The target is an ACT domain-containing protein from Planctomycetota, possibly a single domain of a longer chain. The binder, a nanobody, addresses a site made of strands, adjoining loops and a short stretch of helix. Structures and binding verdicts here all come from computation, not experiment.

Target sequence: MRIVKQLAVFLENQPGALLRVTEDLAKNSINILALAVSDTVDHAVVRLVVDEPKKATHLLGEAGVLVVENDLVEVNVANDPGQLTRICKTLETIGSNIEYAYGSAPKDGNSLIYLRIKDAESVLEKLKNEDF

Starting nanobody, numbered sequentially rather than by an antibody scheme: QVQLVESGGGLVQAGGSLRLSCAASGFTREILMMHWYRQAPGKEREWVAAIQWDNGSTHYADSVKGRFTISRDNAKNTVYLQMNSLKPEDTAVYYCNVFLLEDDDDPSLYWGQGTQVTVSA

A model of the two together, with the target as the first chain:
Amino acid sequence: MRIVKQLAVFLENQPGALLRVTEDLAKNSINILALAVSDTVDHAVVRLVVDEPKKATHLLGEAGVLVVENDLVEVNVANDPGQLTRICKTLETIGSNIEYAYGSAPKDGNSLIYLRIKDAESVLEKLKNEDF
Amino acid sequence: QVQLVESGGGLVQAGGSLRLSCAASGFTREILMMHWYRQAPGKEREWVAAIQWDNGSTHYADSVKGRFTISRDNAKNTVYLQMNSLKPEDTAVYYCNVFLLEDDDDPSLYWGQGTQVTVSA
Repeated sequence: MRIVKQLAVFLENQPGALLRVTEDLAKNSINILALAVSDTVDHAVVRLVVDEPKKATHLLGEAGVLVVENDLVEVNVANDPGQLTRICKTLETIGSNIEYAYGSAPKDGNSLIYLRIKDAESVLEKLKNEDF
Repeated sequence: QVQLVESGGGLVQAGGSLRLSCAASGFTREILMMHWYRQAPGKEREWVAAIQWDNGSTHYADSVKGRFTISRDNAKNTVYLQMNSLKPEDTAVYYCNVFLLEDDDDPSLYWGQGTQVTVSA
């Protein structure tokens, strides 16, 4: 488990907005490790984990895009039934709420799961004590 | 209850200047960023300029660099767009928007109604 940076990228809802972001990142050799997209009435939120978060923030900022950096807890979870349930039970016990979560595709029987939670550093220490 | 009021649009001859204003009101949340966009008839809305509220950093689309200047008045929650050396292709409805900080770290986005800018040959 570790803390990683998320880039929350806020785009108006227009066709091609996500394509432009991904093209800019690709042209600058920045890999997207995980991605989640959600829409509201007036804008889209593109949540990214990338291999070069400072470079990505600068690049998108130069294009006039609002980027907010947040901390995520990265968890490597065995792709077995009930593994995510164990994490959720531990978080409930320590009184922490997941604001949102997203994952990567399974690789070698494991998945990377990214958790947005309040006080991520404190929660990480508690989760390490639970052998995740 | 959040309101954005654009003003300063009008008819101008090519080579002329206009100054647009957008006043944001009806909120207590922090402004994160304000943008100017424009939409010409039959075209998609296009980004023009942005200003980050905390540090005042400005950013421009290539089509307007050197001709347009975005600025702000923090006390009035107002953004300006000074448009110089106007061209007929600058003819559009100009919109401002604002991203406001929310308590849950998700910003809210609000748009103004737009102001018409017409540049005649």

The site combines hydrophobic target residues, such as F10 and L66, with charged ones, such as E12, R47 and R116. Each candidate carries substitutions in the parent, the best design so far, and is judged against it.

## Candidate 1: L32→G/F99→I/L109→F

In the starting nanobody, L32 of CDR1 rests against target L66. In CDR3, F99 touches target F10 and L66, and L109 meets target D42 and H43. Replacing all three is predicted to diminish binding sharply. No reliable complex emerges, and the loss cannot be assigned to one substitution.

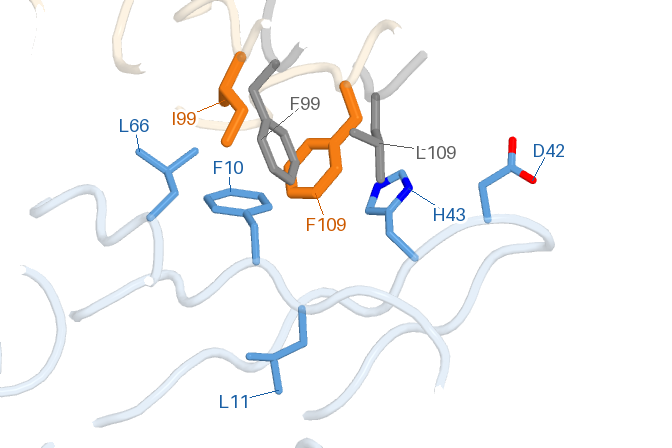
L109→F and F99→I near target F10, H43 and L66, with old side chains in gray, new ones in orange and target residues in blue. These views use one predicted model apiece and draw its polar contacts as dashes; only those that persist from model to model count as bonds in the text.

## Candidate 2: F99→V

Here only the ring touching target F10 and L66 is replaced. Predicted affinity falls steeply, and the nanobody's placement becomes uncertain. Valine is hydrophobic too, but probably lacks the reach and flat face to cover both residues.

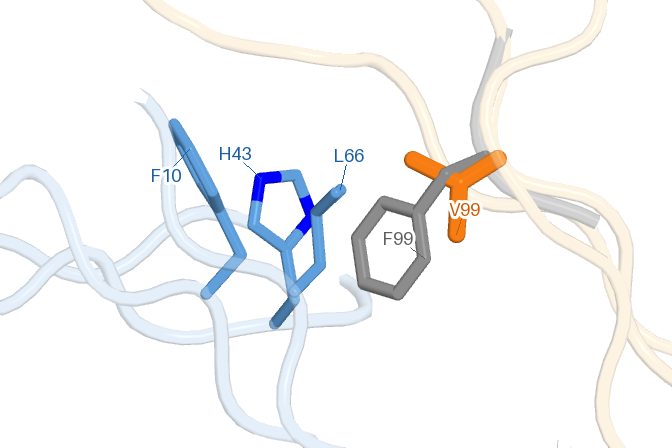
F99→V overlaid on the parent's pose, with target F10, H43 and L66.

## Candidate 3: P107→Y

CDR3's P107 lies against target F10. With tyrosine, predicted binding is about unchanged, so the parent stays. The pose shifts: Y107 touches target F10, H43 and V45 and hydrogen-bonds to the L11 backbone. Salt bridges from binder R45 to target E12 and binder D106 to target R47 disappear, perhaps offsetting the gains.

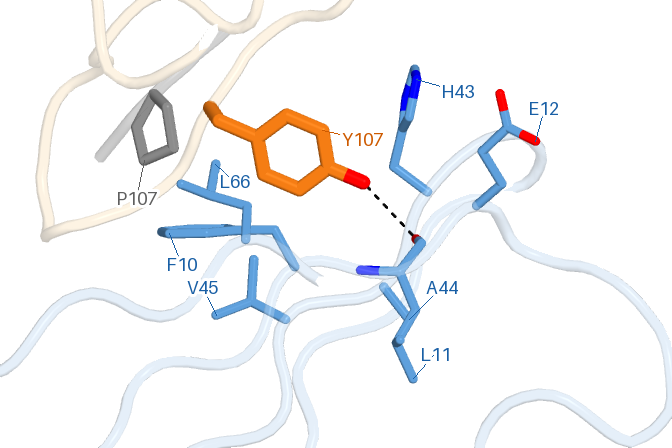
P107→Y among target F10, L11, H43 and V45.

## Candidate 4: D104→T

D104, in CDR3, only grazes target E99. The candidate comes out ahead in the prediction and becomes the parent. T104 has no lasting target contact, but neighboring D105 now lies against target Y100 and hydrogen-bonds to it. The benefit seems indirect, perhaps from letting this acidic loop settle differently.

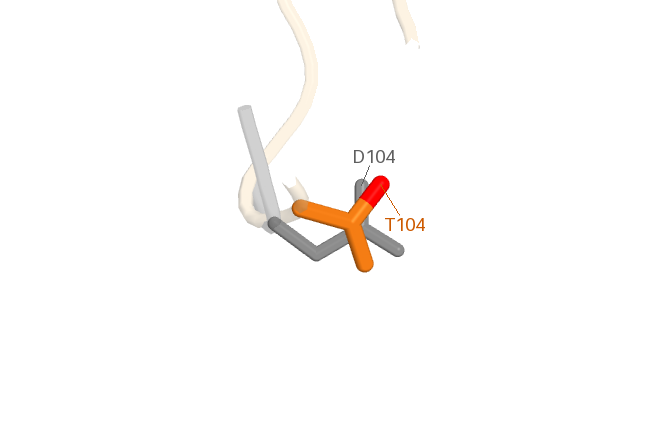
D104→T, with no target residue near enough to draw.

## Candidate 5: D106→R

Binder D106 forms a salt bridge with target R47. Reversing its charge is predicted to diminish binding greatly. R106 finds no stable partner, and binder D105 loses its bridge to target R116. A positive side chain near these arginines plausibly repels them and unsettles the loop.

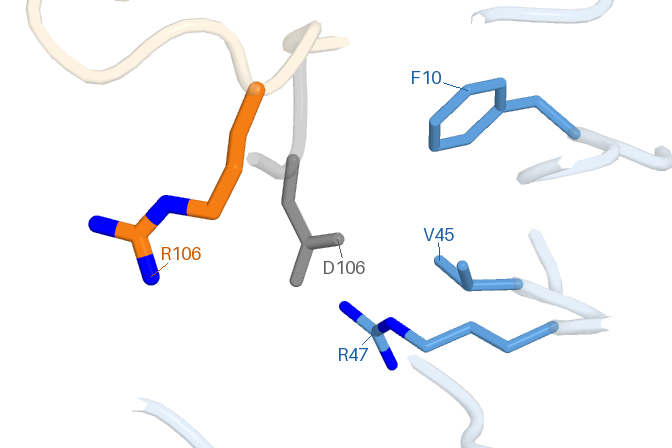
D106→R beside target F10, V45 and R47.

## Candidate 6: L32→Y/D105→N/P107→N

Binder L32 touches target L66, D105 engages target Y100 and R116, and P107 touches target F10. This candidate comes out far behind in the prediction, without a dependable pose. Asparagine at 105 cannot form a salt bridge, though the other substitutions may matter as much.

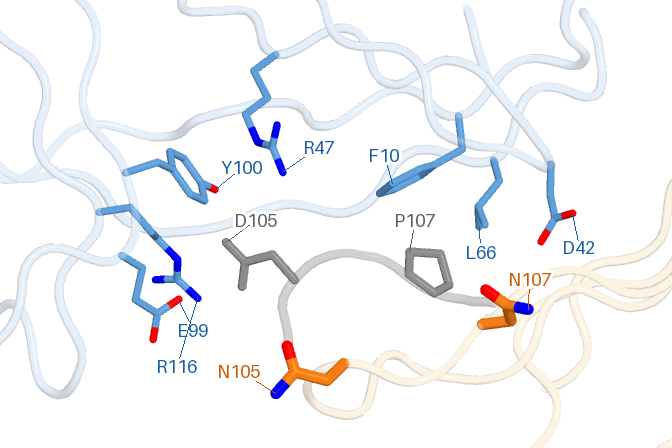
D105→N and P107→N overlaid on the parent's pose, with target F10, Y100 and R116.

## Candidate 7: L109→I

Binder L109 sits against target D42 and H43. With its isomer in place, predicted affinity falls. I109 keeps only H43, which binder F99 stops touching, while binder D106 moves against target F10 and V45. Branching nearer the backbone probably fits this spot less well.

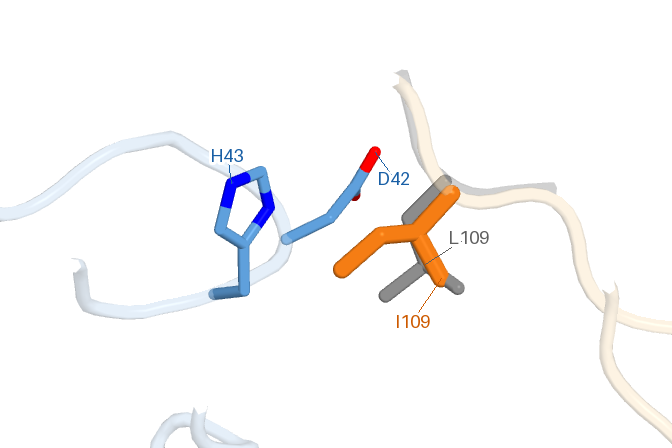
L109→I next to target D42 and H43.

## Candidate 8: D105→E

Binder D105 hydrogen-bonds to target Y100 and forms a salt bridge with R116, despite the like charge of target E99 nearby. Lengthening it leaves predicted affinity essentially level, and the parent is retained. Glutamate makes the same contacts, suggesting that the carboxylate matters more than its exact reach.

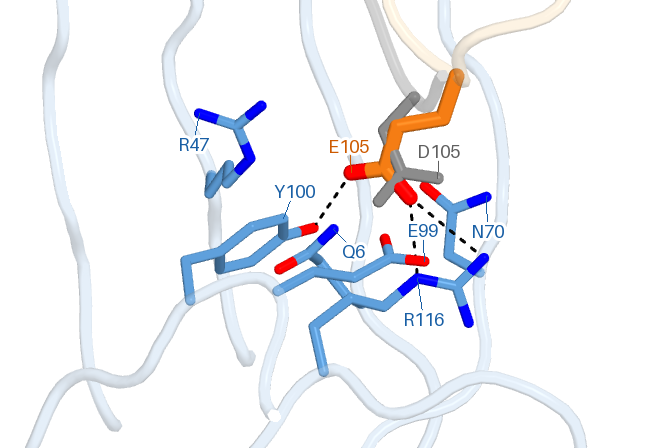
E105, from D105→E, near target E99, Y100 and R116.

## Candidate 9: L32→V/F99→W/L109→V

Both binder leucines shrink, giving up reach toward target L66 and toward D42 and H43, while the ring touching target F10, H43 and L66 grows. Predicted affinity falls drastically, and no trustworthy pose results. Tryptophan may crowd the interface, but it is not tested alone.

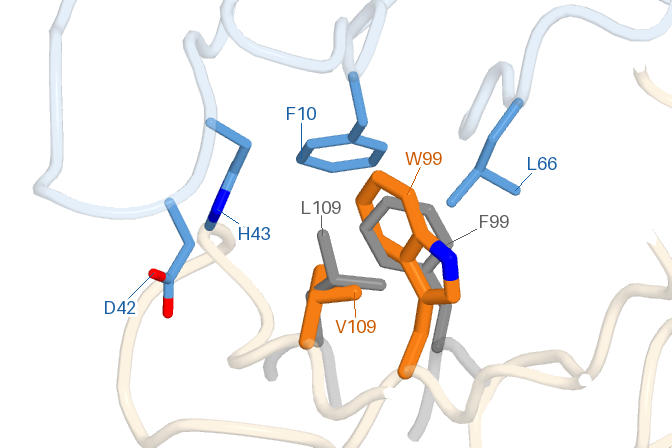
F99→W and L109→V with target F10, D42, H43 and L66.

## Candidate 10: F99→Y/D106→R/L109→S

These substitutions alter the binder's ring against target F10, H43 and L66, its bridge to R47, and its leucine against D42 and H43. The combination is predicted to diminish binding severely, leaving the complex unresolved. D106→R is damaging by itself, so this says little about the other two.

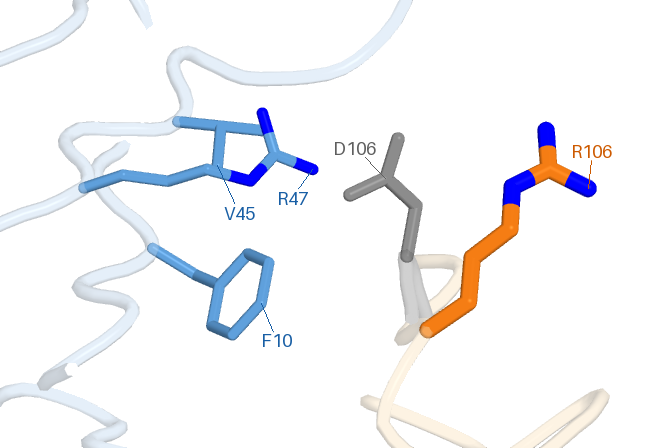
D106→R overlaid on the parent's pose, with target F10, V45 and R47.

## Candidate 11: P107→V

The binder proline against target F10 now becomes valine. This is predicted to boost binding, and V107 is carried forward alongside T104. It touches target F10 and H43, while binder Y37 and N97 gain hydrogen bonds to target E12. A compact hydrophobic side chain without proline's backbone constraint may seat the loop better. The salt bridges from binder R45 and D106 vanish, so neither appears essential.

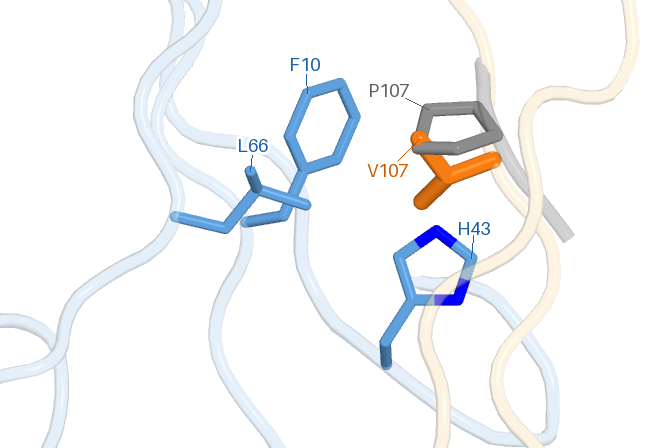
P107→V by target F10, H43 and L66.

## Candidate 12: D105→G

In this parent, D105 touches target N70, hydrogen-bonds to Y100 and pairs with R116. Removing its side chain puts the candidate behind in the prediction. G105 has no persistent contact, and binder Y37 and N97 release target E12, although binder R45 regains it. The acid likely helps hold the wider interface in register.

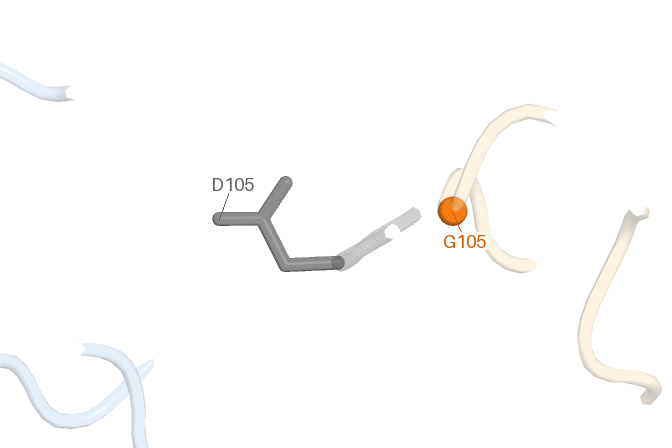
D105→G with the old binder overlaid on the new pose, and no target residue near enough to draw.

## Candidate 13: L109→I

The isoleucine is tried in the newer parent, where L109 touches target E12 and D42. Predicted affinity falls again. I109 meets only target H43, and binder N97 and F99 lose hold of target E12. The same result in two backgrounds suggests a preference for leucine's shape.

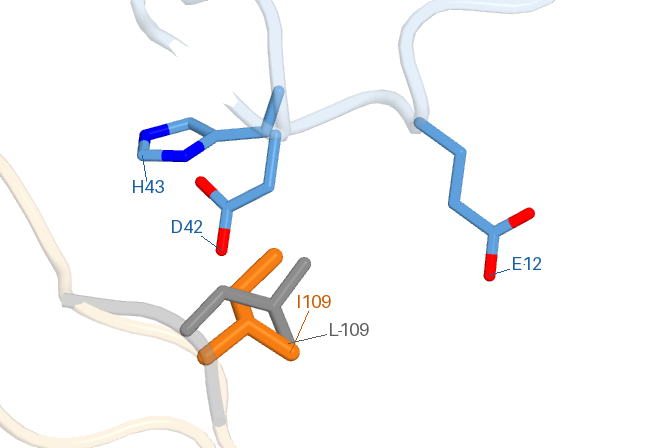
L109→I with target E12, D42 and H43.

## Candidate 14: D105→N/V107→Y/L109→M

Binder D105 engages target Y100 and R116, V107 touches F10 and H43, and L109 touches E12 and D42. Changing them together lands far behind in the prediction, with no credible pose. Lost charge and altered packing could both contribute.

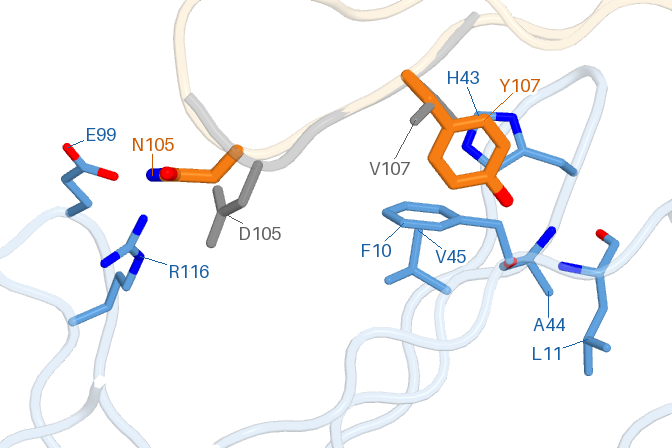
D105→N and V107→Y overlaid on the parent's pose, with target F10, H43 and R116.

## Candidate 15: F99→Y/L101→D/T104→D

Binder F99 touches target F10, E12 and L66. Also in CDR3, L101 has no regular contact and T104 just brushes target R116. Predicted affinity rises, making this the parent.

Y99 keeps F10 and L66 and adds hydrogen bonds to the side chain and backbone of target E12. Binder D106 and the V107 backbone now hydrogen-bond to target H43. D101 remains unengaged, and the restored D104 only skims target R47 and Y100. The tyrosine hydroxyl is a tempting explanation, but nothing isolates it.

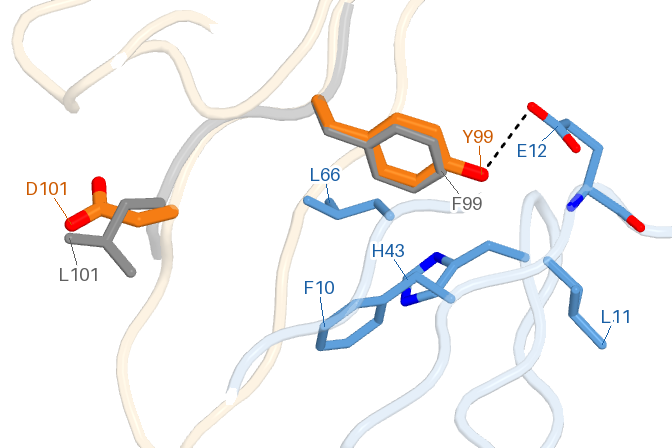
F99→Y and L101→D with target F10, E12, H43 and L66.

## Candidate 16: L32→W/D105→E/L109→N

Binder L32 touches target L66, D105 engages R47, N70, Y100 and R116, and L109 lies against E12 and D42. The trio is predicted to diminish binding heavily, and the pose becomes unreliable. Since D105→E is neutral in an earlier parent, the leucine replacements are the likelier causes.

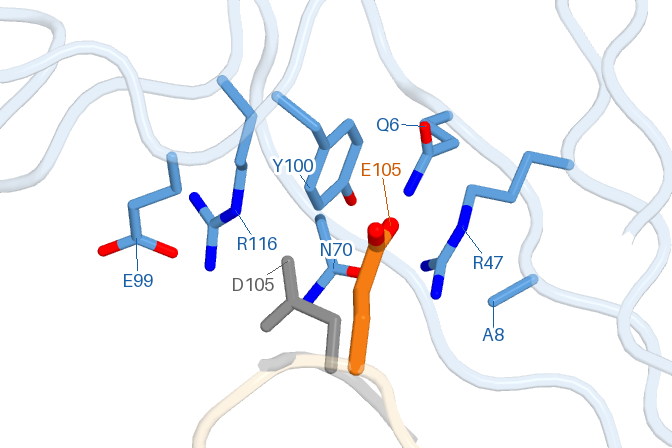
D105→E overlaid on the parent's pose, with target R47, Y100 and R116.

## Candidate 17: M33→A/Q52→R/D106→R

CDR1's M33 covers target V65 and L66, CDR2's Q52 has no consistent contact, and binder D106 hydrogen-bonds to target H43. This candidate comes out behind in the prediction. R52 reaches the target V67 backbone, but A33 scarcely meets L66, R106 is unpartnered, and the V107 backbone releases target H43. The new hydrogen bond apparently cannot repay these losses.

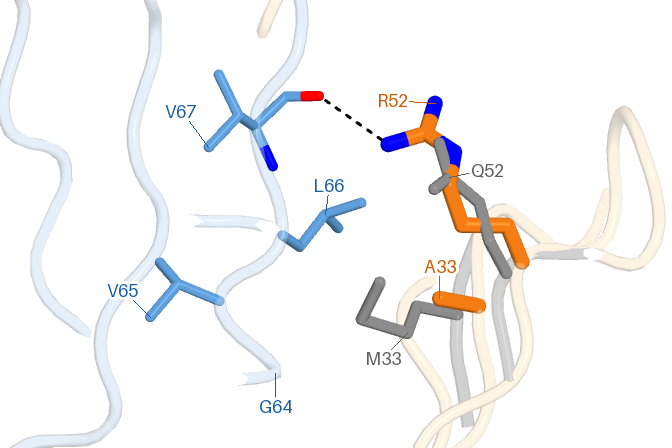
M33→A and Q52→R along target G64, V65, L66 and V67.

## Candidate 18: Y99→L

Binder Y99 touches target F10 and L66 and hydrogen-bonds to E12. With leucine, predicted affinity falls a long way, and no convincing complex forms. As with valine, an aliphatic side chain seems unable to stand in for the ring.

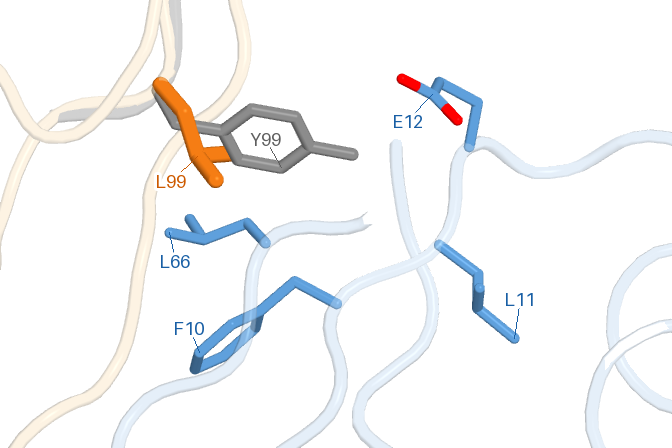
Y99→L overlaid on the parent's pose, with target F10, E12 and L66.

## What the target wants

The best design is candidate 15, which differs from the start by F99→Y/L101→D/P107→V. Its interface is modelled with confidence, and its predicted binding is far stronger than the starting nanobody's.

Final sequence: QVQLVESGGGLVQAGGSLRLSCAASGFTREILMMHWYRQAPGKEREWVAAIQWDNGSTHYADSVKGRFTISRDNAKNTVYLQMNSLKPEDTAVYYCNVYLDEDDDDVSLYWGQGTQVTVSA

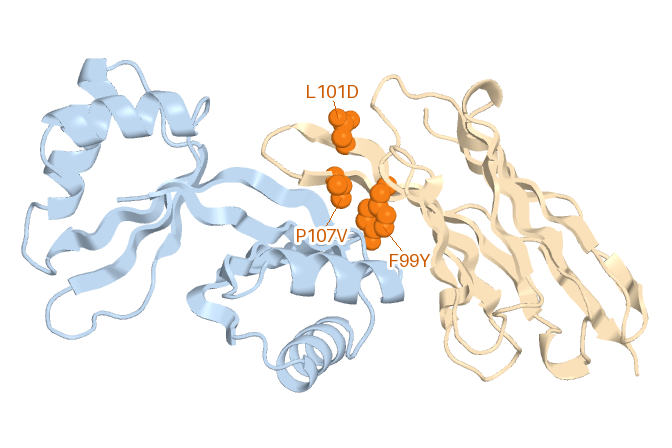
The final complex, with the target in pale blue, the binder in pale orange and side chains that differ from the start as orange spheres.

The predictions favor a phenylalanine or tyrosine ring at binder position 99, spanning target F10 and L66, with tyrosine also able to hydrogen-bond to E12. They favor valine at 107 against target F10 and H43, leucine at 109 against E12 and D42, and an acid of either length at 105 for Y100 and R116.

Binder L32 and M33 cover the target's L66 region, though neither is tested alone. Around them, the untested H35, W47 and H59 hold target G61 to G64, while Y37, N97 and W111 surround target E12.

In the predictions, the choices to avoid are valine or leucine at 99, glycine at 105, arginine at 106 and isoleucine at 109.